A tryptophan set in a helix, its indole ring offering both a broad nonpolar face and a hydrogen-bond donor, was the most distinctive residue of the site studied here. The target was a GCN5-related N-acetyltransferase from Terriglobia, possibly a single domain of the full protein, and the binder was a nanobody of 126 residues. All structures were models, and every verdict on binding was a prediction from the modeled interface, not a measurement.

Target sequence: MTETRIRPATSADIATVVRHRQQMFADMGRGTRADLDAMGTTTTTYLRDAMPAGRYQGWLAETAEGRVVAGVGIAIVAWPGSPDDLAPRRGWVINVYTEAEYRRRGIAKRLMEMLVEWCRANGFGSVALHASPLGRALYEGIGFKPTNEMRLKL

Starting nanobody sequence: QVQLQESGGGLVQAGGSLRLSCAASGNTFNILIYGWYRQAPGKERELVASIFIDGSADYADSVKGRFTISRDNAKNTVYLQMNSLKPEDTAVYYCAASTAVWLGGSGSLDDDADYWGQGTQVTVSS

Backbone model:
Amino acid sequence: MTETRIRPATSADIATVVRHRQQMFADMGRGTRADLDAMGTTTTTYLRDAMPAGRYQGWLAETAEGRVVAGVGIAIVAWPGSPDDLAPRRGWVINVYTEAEYRRRGIAKRLMEMLVEWCRANGFGSVALHASPLGRALYEGIGFKPTNEMRLKL
Amino acid sequence: QVQLQESGGGLVQAGGSLRLSCAASGNTFNILIYGWYRQAPGKERELVASIFIDGSADYADSVKGRFTISRDNAKNTVYLQMNSLKPEDTAVYYCAASTAVWLGGSGSLDDDADYWGQGTQVTVSS
């Protein structure tokens, strides 16, 4: 495994997290450049509010030289719970991204495993995500299962 | 800012047991790793045990099989159960914590951990 350092993302990392999100969607072939620029603006606004409020938690992986090469985040909302999961919060993993030259070295897997354990330690009964085609095998290998979520485009 | 407070040290006869506690307070939700260090008189401080947020633990060779590190996330408390104590275990034991970890090295905690406790004395008599 490549030597990397995992640390929390802070407000100083917002530009990096925004770029990770933009590149994640670009890698999936979703959105024009103009679309991704517009999303960059909405993501910046979201992170400026959500990070200090504890409604977004992120982590970044760095090389020994301090270059950020990967990241992961979780969007957190208060939730009324359910009979099978009374936890008062739910989380959606977003912004999972590893720079192309650092892929297939186990970095994304370690970030996701850390995030899952962080959720367990912090009162989550479950964590969810929308899997990209590139990420699906990783998430299934960690234990994520598909569900019957339904979506209506408005 | 995080504060760490150790307790549970004391005097014990060789072969005995002690359980150290480290209560963490403040902004603790970003801590990824806790550890126990010890420093005997005239010696350098050494890492004894560490515990990562996933519950995985590492131990110094000198304590493997005798010491167990654990954590209680609900109480923000880390424990070190010390069994079969020997006179060479005599030291000041320090709790440490960090919000950052190295992945390639088993998530180890080193001497530049972000937060340190004041230490608790453990003395093992013959």

Residues were numbered sequentially along each chain, not by an antibody scheme. In the starting model, the nanobody's CDR1 and CDR2 loops met the helix bearing that tryptophan, Trp118, while CDR3 ran alongside the target's N-terminal strand. Each variant was made from the running best and compared with it, and all substitutions were in the nanobody.

The first variant had leucine in place of Phe29 in CDR1 and glutamine in place of Ile53 in CDR2. The backbone of Phe29 had hydrogen-bonded to the target's Trp118, and Ile53 had rested against Glu117, Trp118 and Ala121. The variant ranked lower than the starting design and could not be placed reliably on the target. A polar amide may have suited the helix face poorly, although the two substitutions could not be separated.

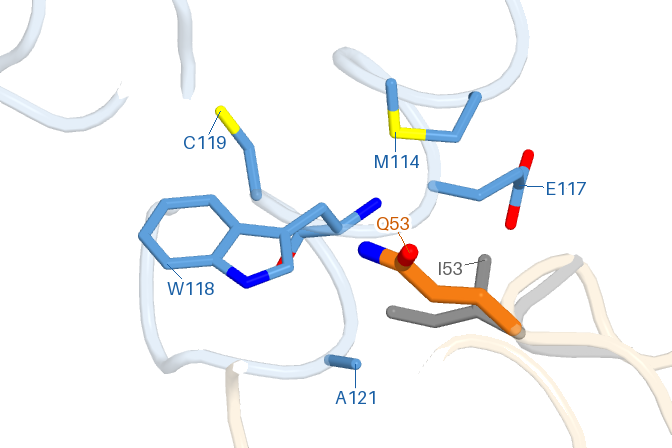
Glutamine in place of Ile53, overlaid on the earlier pose near the target's Glu117, Trp118 and Ala121, with the old side chain gray, the new one orange and target residues blue. Throughout, dashed lines are the polar contacts of just the one model drawn; the discussion ignores those that don't recur across predictions.

In CDR3, glutamate in place of Ala100 was combined with threonine in place of Leu103. Ala100 had lain against the target's Arg5 and Arg7, while Leu103 had touched Ile6 and Arg110 and formed a backbone hydrogen bond with Thr4. This pair scored below the running best, with no dependable pose. An acid near arginines looked complementary, but its size, or the loss of leucine's nonpolar surface, may have counted for more.

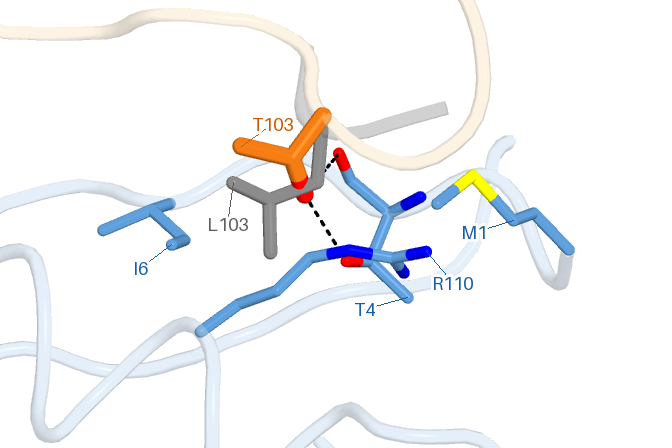
Threonine in place of Leu103, with the target's Met1, Thr4, Ile6 and Arg110.

Tyrosine in place of Ala100, the small residue beside the target's Arg5 and Arg7, was then tested alone. It came out behind in the prediction, and its position on the target was uncertain. Since the neighboring Val101 was hydrogen-bonded backbone to backbone with the target's Ile6, the chains may have run too close for a ring.

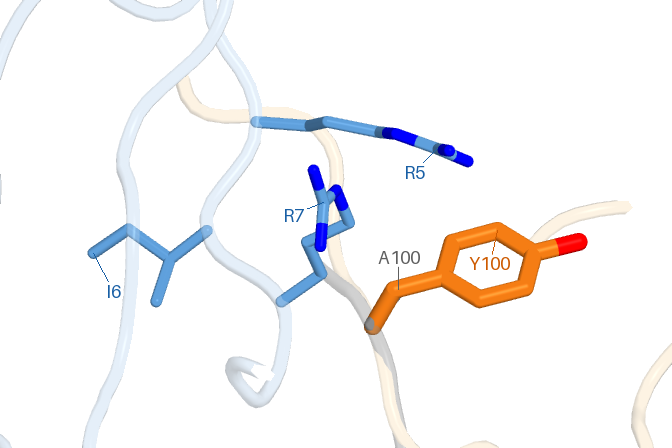
Tyrosine in place of Ala100, with the target's Arg5, Ile6 and Arg7.

Another variant carried methionine in place of Ala100 and aspartate in place of Leu103, altering the contacts with the target's Arg5 and Arg7 and with its Ile6 and Arg110, respectively. It ranked lower and yielded no trustworthy model of the complex. Acidic, aromatic and flexible replacements for alanine had all accompanied a decline, which suggested size as the common problem.

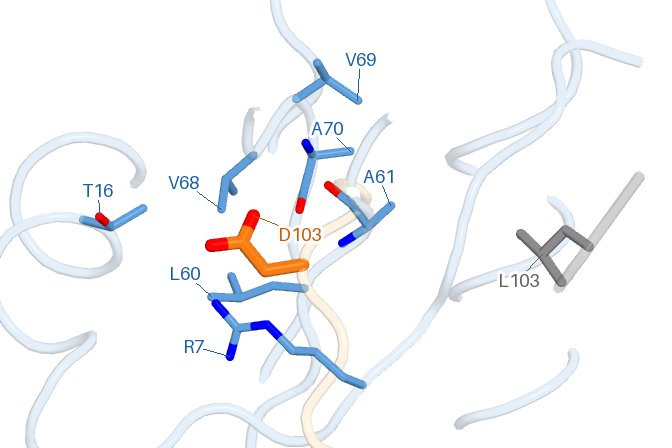
Aspartate in place of Leu103, overlaid on the earlier pose, with target residues including Arg7, Leu60 and Val68.

Threonine in place of Leu32 changed the CDR1 residue that had leaned on the target's Met114. The variant scored below the running best, and no convincing pose emerged. A shorter, partly polar side chain probably could not reproduce the hydrophobic fit of leucine against methionine.

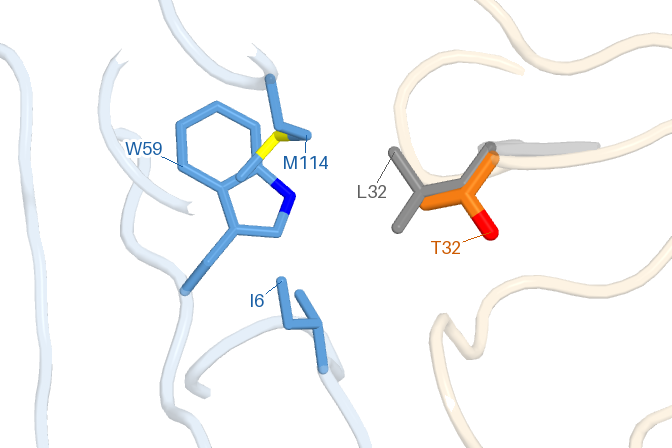
Threonine in place of Leu32, overlaid on the earlier pose near the target's Ile6, Trp59 and Met114.

Valine in place of Gly107 altered a CDR3 position that had made no persistent contact with the target. This variant came out ahead in the prediction and became the running best. The valine only grazed the target's Arg110, so direct contact explained little; restricting a flexible, glycine-rich loop was one possible reason.

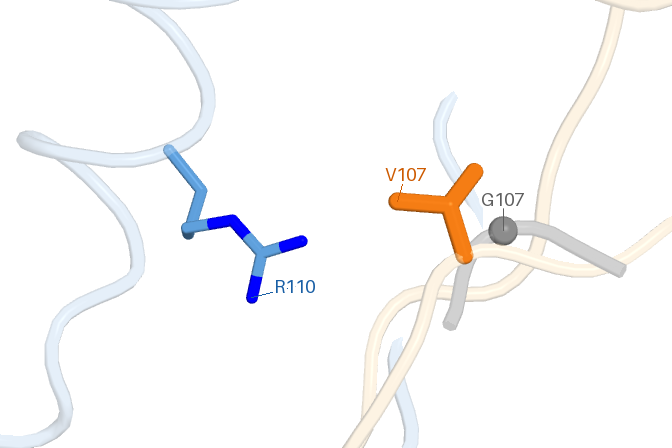
Valine in place of Gly107, with the target's Arg110.

With Val107 retained, glycine in place of Leu32 was paired with phenylalanine in place of Leu103. The former leucine had touched the target's Met114, and the latter Met1, Ile6 and Arg110. The variant ranked far lower and lacked a reliable pose. Removing the side chain at 32 plausibly emptied a hydrophobic contact, though the ring at 103 may also have fitted badly.

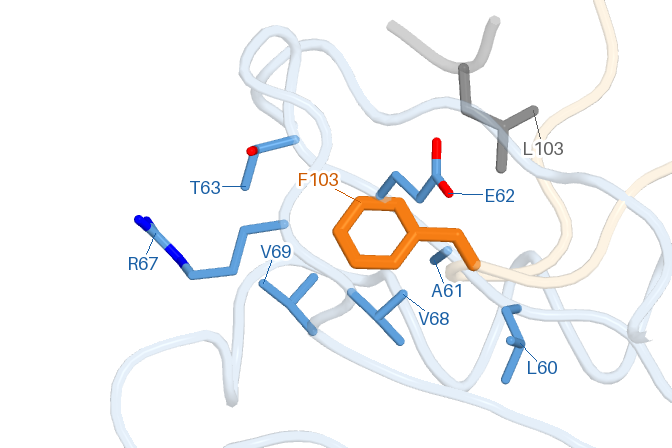
Phenylalanine in place of Leu103, overlaid on the earlier pose, with target residues including Leu60, Glu62 and Val68.

Serine in place of Phe29, whose backbone bonded to the target's Trp118, came together with lysine in place of Asp110, a CDR3 residue salt-bridged to the target's Arg5. The pair scored above the running best, and both substitutions were carried forward. Ser29 kept the backbone bond, which evidently needed no aromatic ring, and Lys110 formed a salt bridge with the target's Glu3, while the nanobody's Phe52 lost contact with Met114. The new charge pairing may have helped, but neither substitution was tested alone.

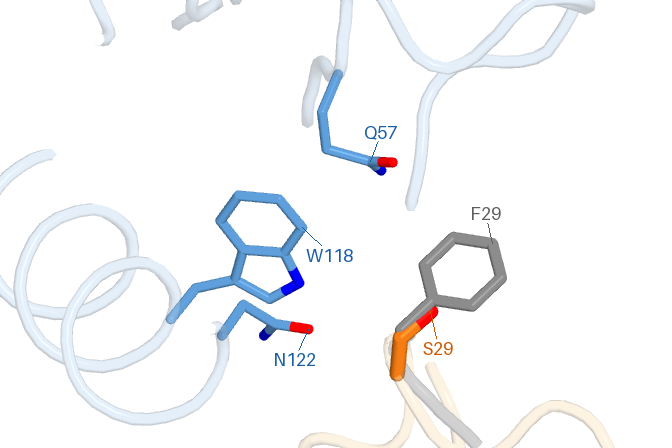
Serine in place of Phe29, with the target's Gln57, Trp118 and Asn122.

Aspartate in place of Leu103 was next combined with asparagine in place of Gly104. The leucine had lain against the target's Ile6 and Arg110, and the glycine had brushed Met1 and Glu3. The variant ranked about level with the running best and was not kept. Asp103 preserved the backbone bond to Thr4 and exchanged the Ile6 contact for a salt bridge with the target's Arg110, which Gly105 and Val107 also engaged. Asn104 met Glu3, while Ile53 lost Ala121, so gains and losses may have canceled. This tolerance of aspartate cast suspicion on Met100 in the earlier pairing, although the backgrounds differed.

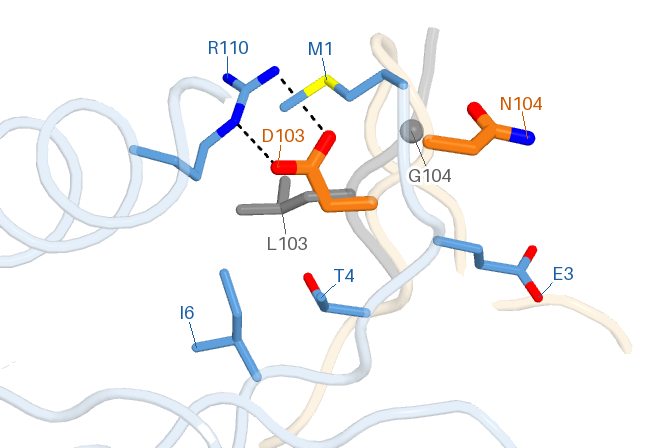
Aspartate in place of Leu103 and asparagine in place of Gly104, with the target's Glu3, Thr4, Ile6 and Arg110.

Facing the helix, phenylalanine in place of Leu32 and leucine in place of Ile53 changed the residues that had covered the target's Met114 and its Glu117, Trp118 and Ala121. The prediction put this variant behind. Phe32 reached Trp59 and Trp118 as well as Met114, and Val101 also touched Met114, but Leu53 lost Trp118 and the nanobody's Asp54 lost Glu117. The larger ring may have displaced CDR2, or leucine may have been the wrong shape there.

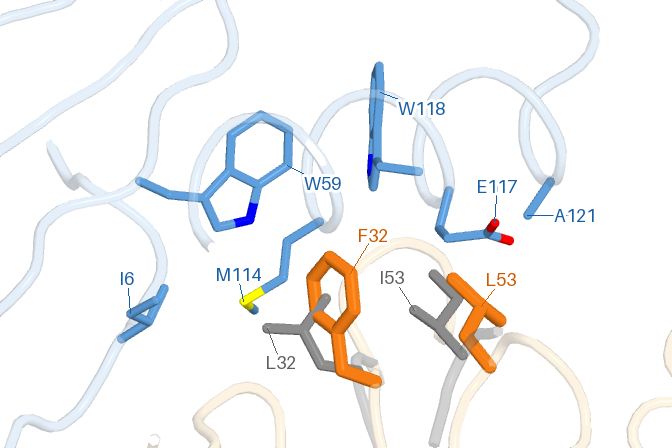
Phenylalanine in place of Leu32 and leucine in place of Ile53, with the target's Trp59, Met114, Glu117, Trp118 and Ala121.

Threonine in place of Asn30 and tyrosine in place of Lys110 replaced, respectively, a hydrogen-bond partner of the target's Gln57 and the salt-bridge partner of its Glu3. Together they scored below the running best. Thr30 made no lasting contact and Tyr110 scarcely reached Glu3, so the loss of either polar interaction could have been responsible.

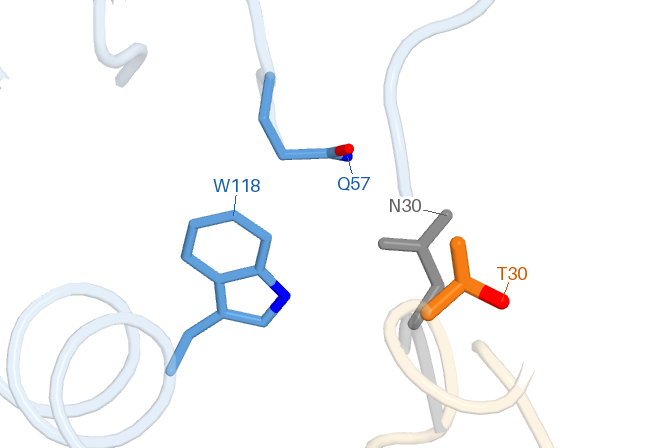
Threonine in place of Asn30, with the target's Gln57 and Trp118.

Within CDR1, glycine in place of Asn30 and glycine in place of Leu32 removed the side chains that had met the target's Gln57 and Met114. The variant came out far behind in the prediction, without a credible pose. Both variants containing Gly32 had thus dropped steeply, consistent with a need for leucine's bulk, and the added glycines may also have loosened the loop.

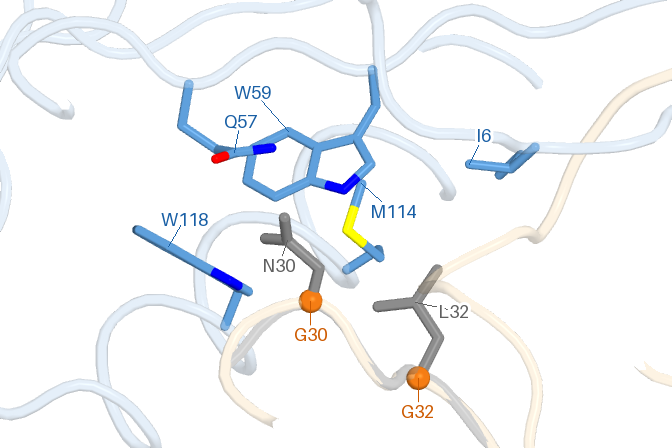
Glycine in place of both Asn30 and Leu32, overlaid on the earlier pose near the target's Gln57, Trp59, Met114 and Trp118.

Arginine in place of Asp112 reversed the charge of a CDR3 residue salt-bridged to the target's Arg5. This single substitution ranked lower. The arginine found no stable partner, and the likely cost was a lost ion pair, perhaps with repulsion from Arg5.

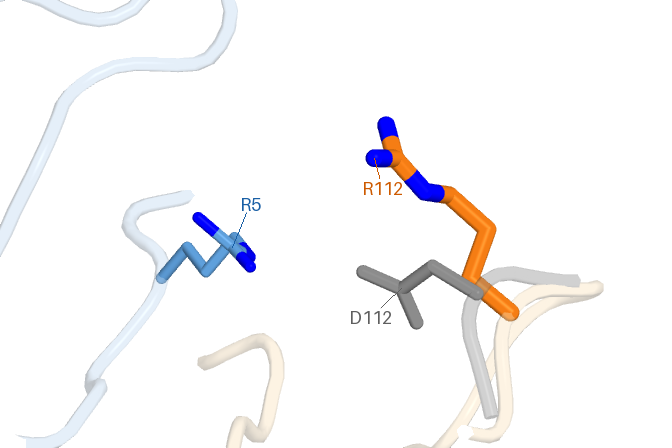
Arginine in place of Asp112, with the target's Arg5.

Tyrosine in place of Asn30 was tried with tyrosine in place of Trp102. The asparagine had bonded to the target's Gln57, and the CDR3 tryptophan had spread across Glu3, Thr4, Arg5 and Ala64. The result scored below the running best. Tyr30 touched Gln57 without the hydrogen bond, and Tyr102 retained only Glu3 and Arg5, suggesting that the smaller ring covered the strand less well, though either change could have mattered.

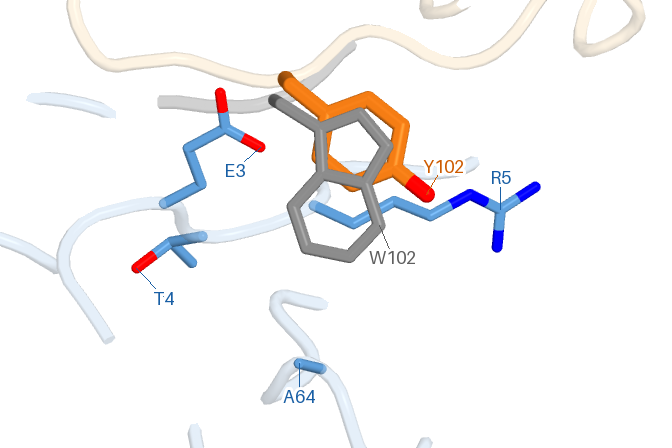
Tyrosine in place of Trp102, with the target's Glu3, Thr4, Arg5 and Ala64.

In CDR2, asparagine in place of Ile53 accompanied histidine in place of Asp54. Both original residues had touched the target's Glu117, and the isoleucine also Trp118 and Ala121. The variant ranked far lower, and its pose was unresolved. As with glutamine, a polar amide at 53 probably matched the nonpolar patch poorly, but the histidine's share was unknown.

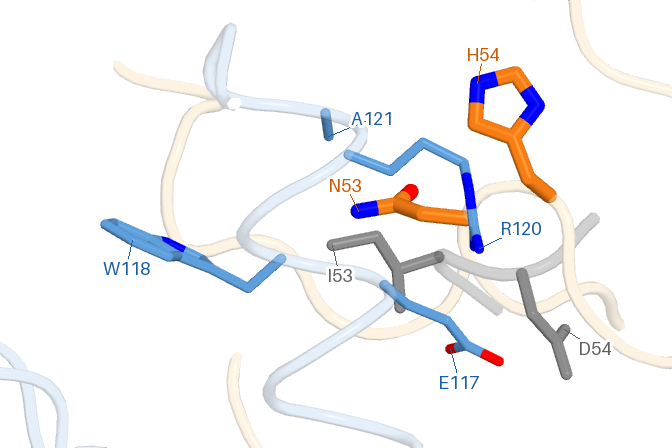
Asparagine in place of Ile53 and histidine in place of Asp54, with the target's Glu117, Trp118, Arg120 and Ala121.

Isoleucine in place of Thr99, which had rested on the target's Pro8, was joined by proline in place of Gly104, which had lightly touched Met1 and Glu3. This combination came out behind in the prediction. Ile99 still met Pro8 and Pro104 sat more closely against Met1 and Glu3, so the contacts did not explain the decline. Proline may have strained the CDR3 backbone.

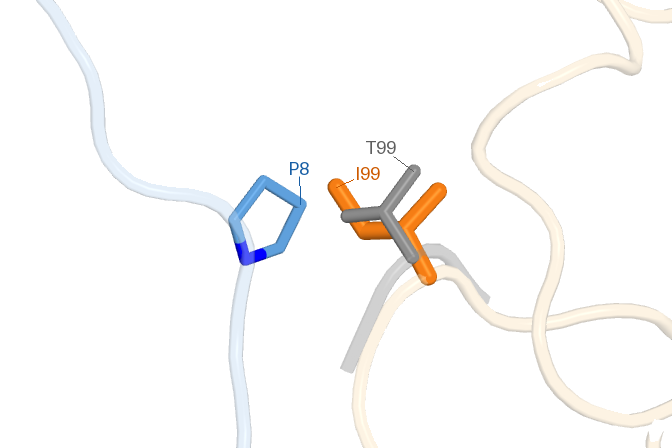
Isoleucine in place of Thr99, with the target's Pro8.

Glutamine in place of Asn30 and arginine in place of Lys110 lengthened the partners of the target's Gln57 and Glu3 while conserving their chemistry. The variant scored above the running best and succeeded it. Gln30 kept the hydrogen bond and also lay against Gln57, the nanobody's Arg110 maintained the salt bridge, and Phe52 regained Met114. Greater reach at either position might have allowed a better fit.

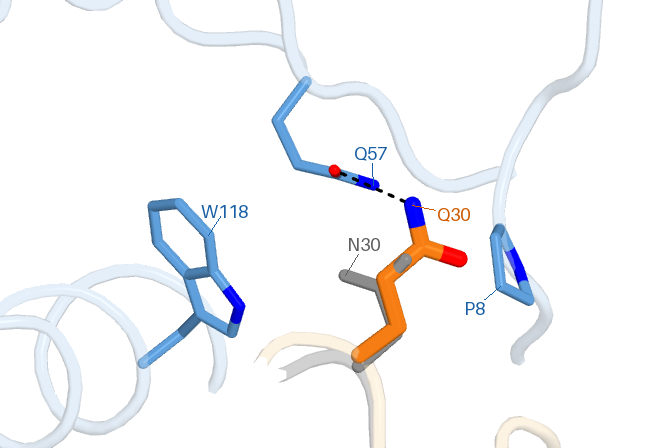
Glutamine in place of Asn30, with the target's Pro8, Gln57 and Trp118.

Asparagine in place of Gln30 then reversed one of those substitutions, shortening the residue bonded to the target's Gln57. It ranked about the same, and the running best stood. Asn30 hydrogen-bonded to the target's Trp118 instead, and Asp112 drew closer against Arg5. Since either amide served, the preceding gain probably owed more to arginine at nanobody position 110.

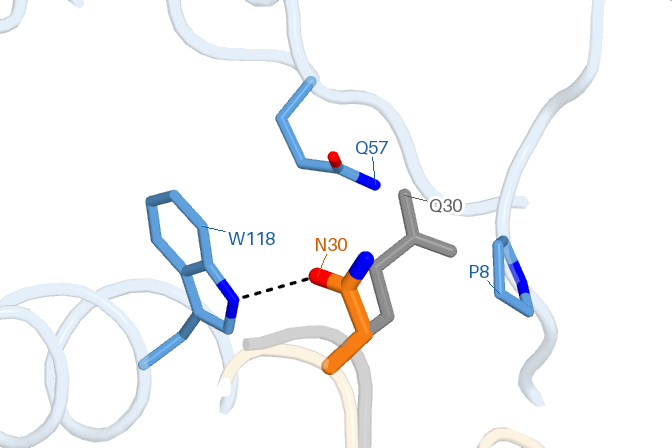
Asparagine in place of Gln30, with the target's Pro8, Gln57 and Trp118.

The best design overall therefore differed from the start by Ser29, Gln30, Val107 and Arg110. It ranked far higher than the starting nanobody, although its predicted interface was only moderately confident.

Final nanobody sequence: QVQLQESGGGLVQAGGSLRLSCAASGNTSQILIYGWYRQAPGKERELVASIFIDGSADYADSVKGRFTISRDNAKNTVYLQMNSLKPEDTAVYYCAASTAVWLGGSVSLRDDADYWGQGTQVTVSS

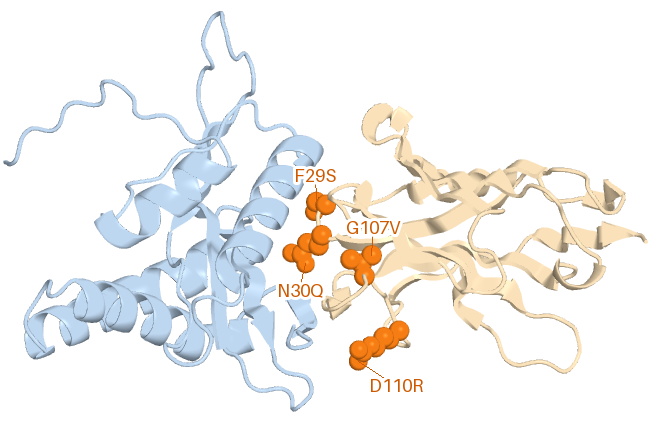
The whole final complex, with the target pale blue, the nanobody pale orange and the side chains that differ from the start shown as orange spheres.

Against the target's helix, the predictions favored medium-sized hydrophobic side chains: Leu32 on Met114, accompanied by Phe52, and Ile53 on Glu117 and Trp118. Beside them, nanobody position 29 bonded to Trp118 through its backbone and could be small, while position 30 did best with an amide. Along the target's strand, the preferred CDR3 paired its backbone with Ile6 and Thr4 through Val101 and Leu103, with a small Ala100, a broad Trp102 and valine at the largely noncontacting position 107. It also matched the local charges, with a base at 110, probably best arginine, for the target's Glu3 and an acid at 112 for its Arg5. The changes to avoid were enlarging position 100, shrinking position 32 and reversing the charge at 112, and, on the weaker evidence of paired substitutions, making position 53 polar or giving up the tryptophan at 102.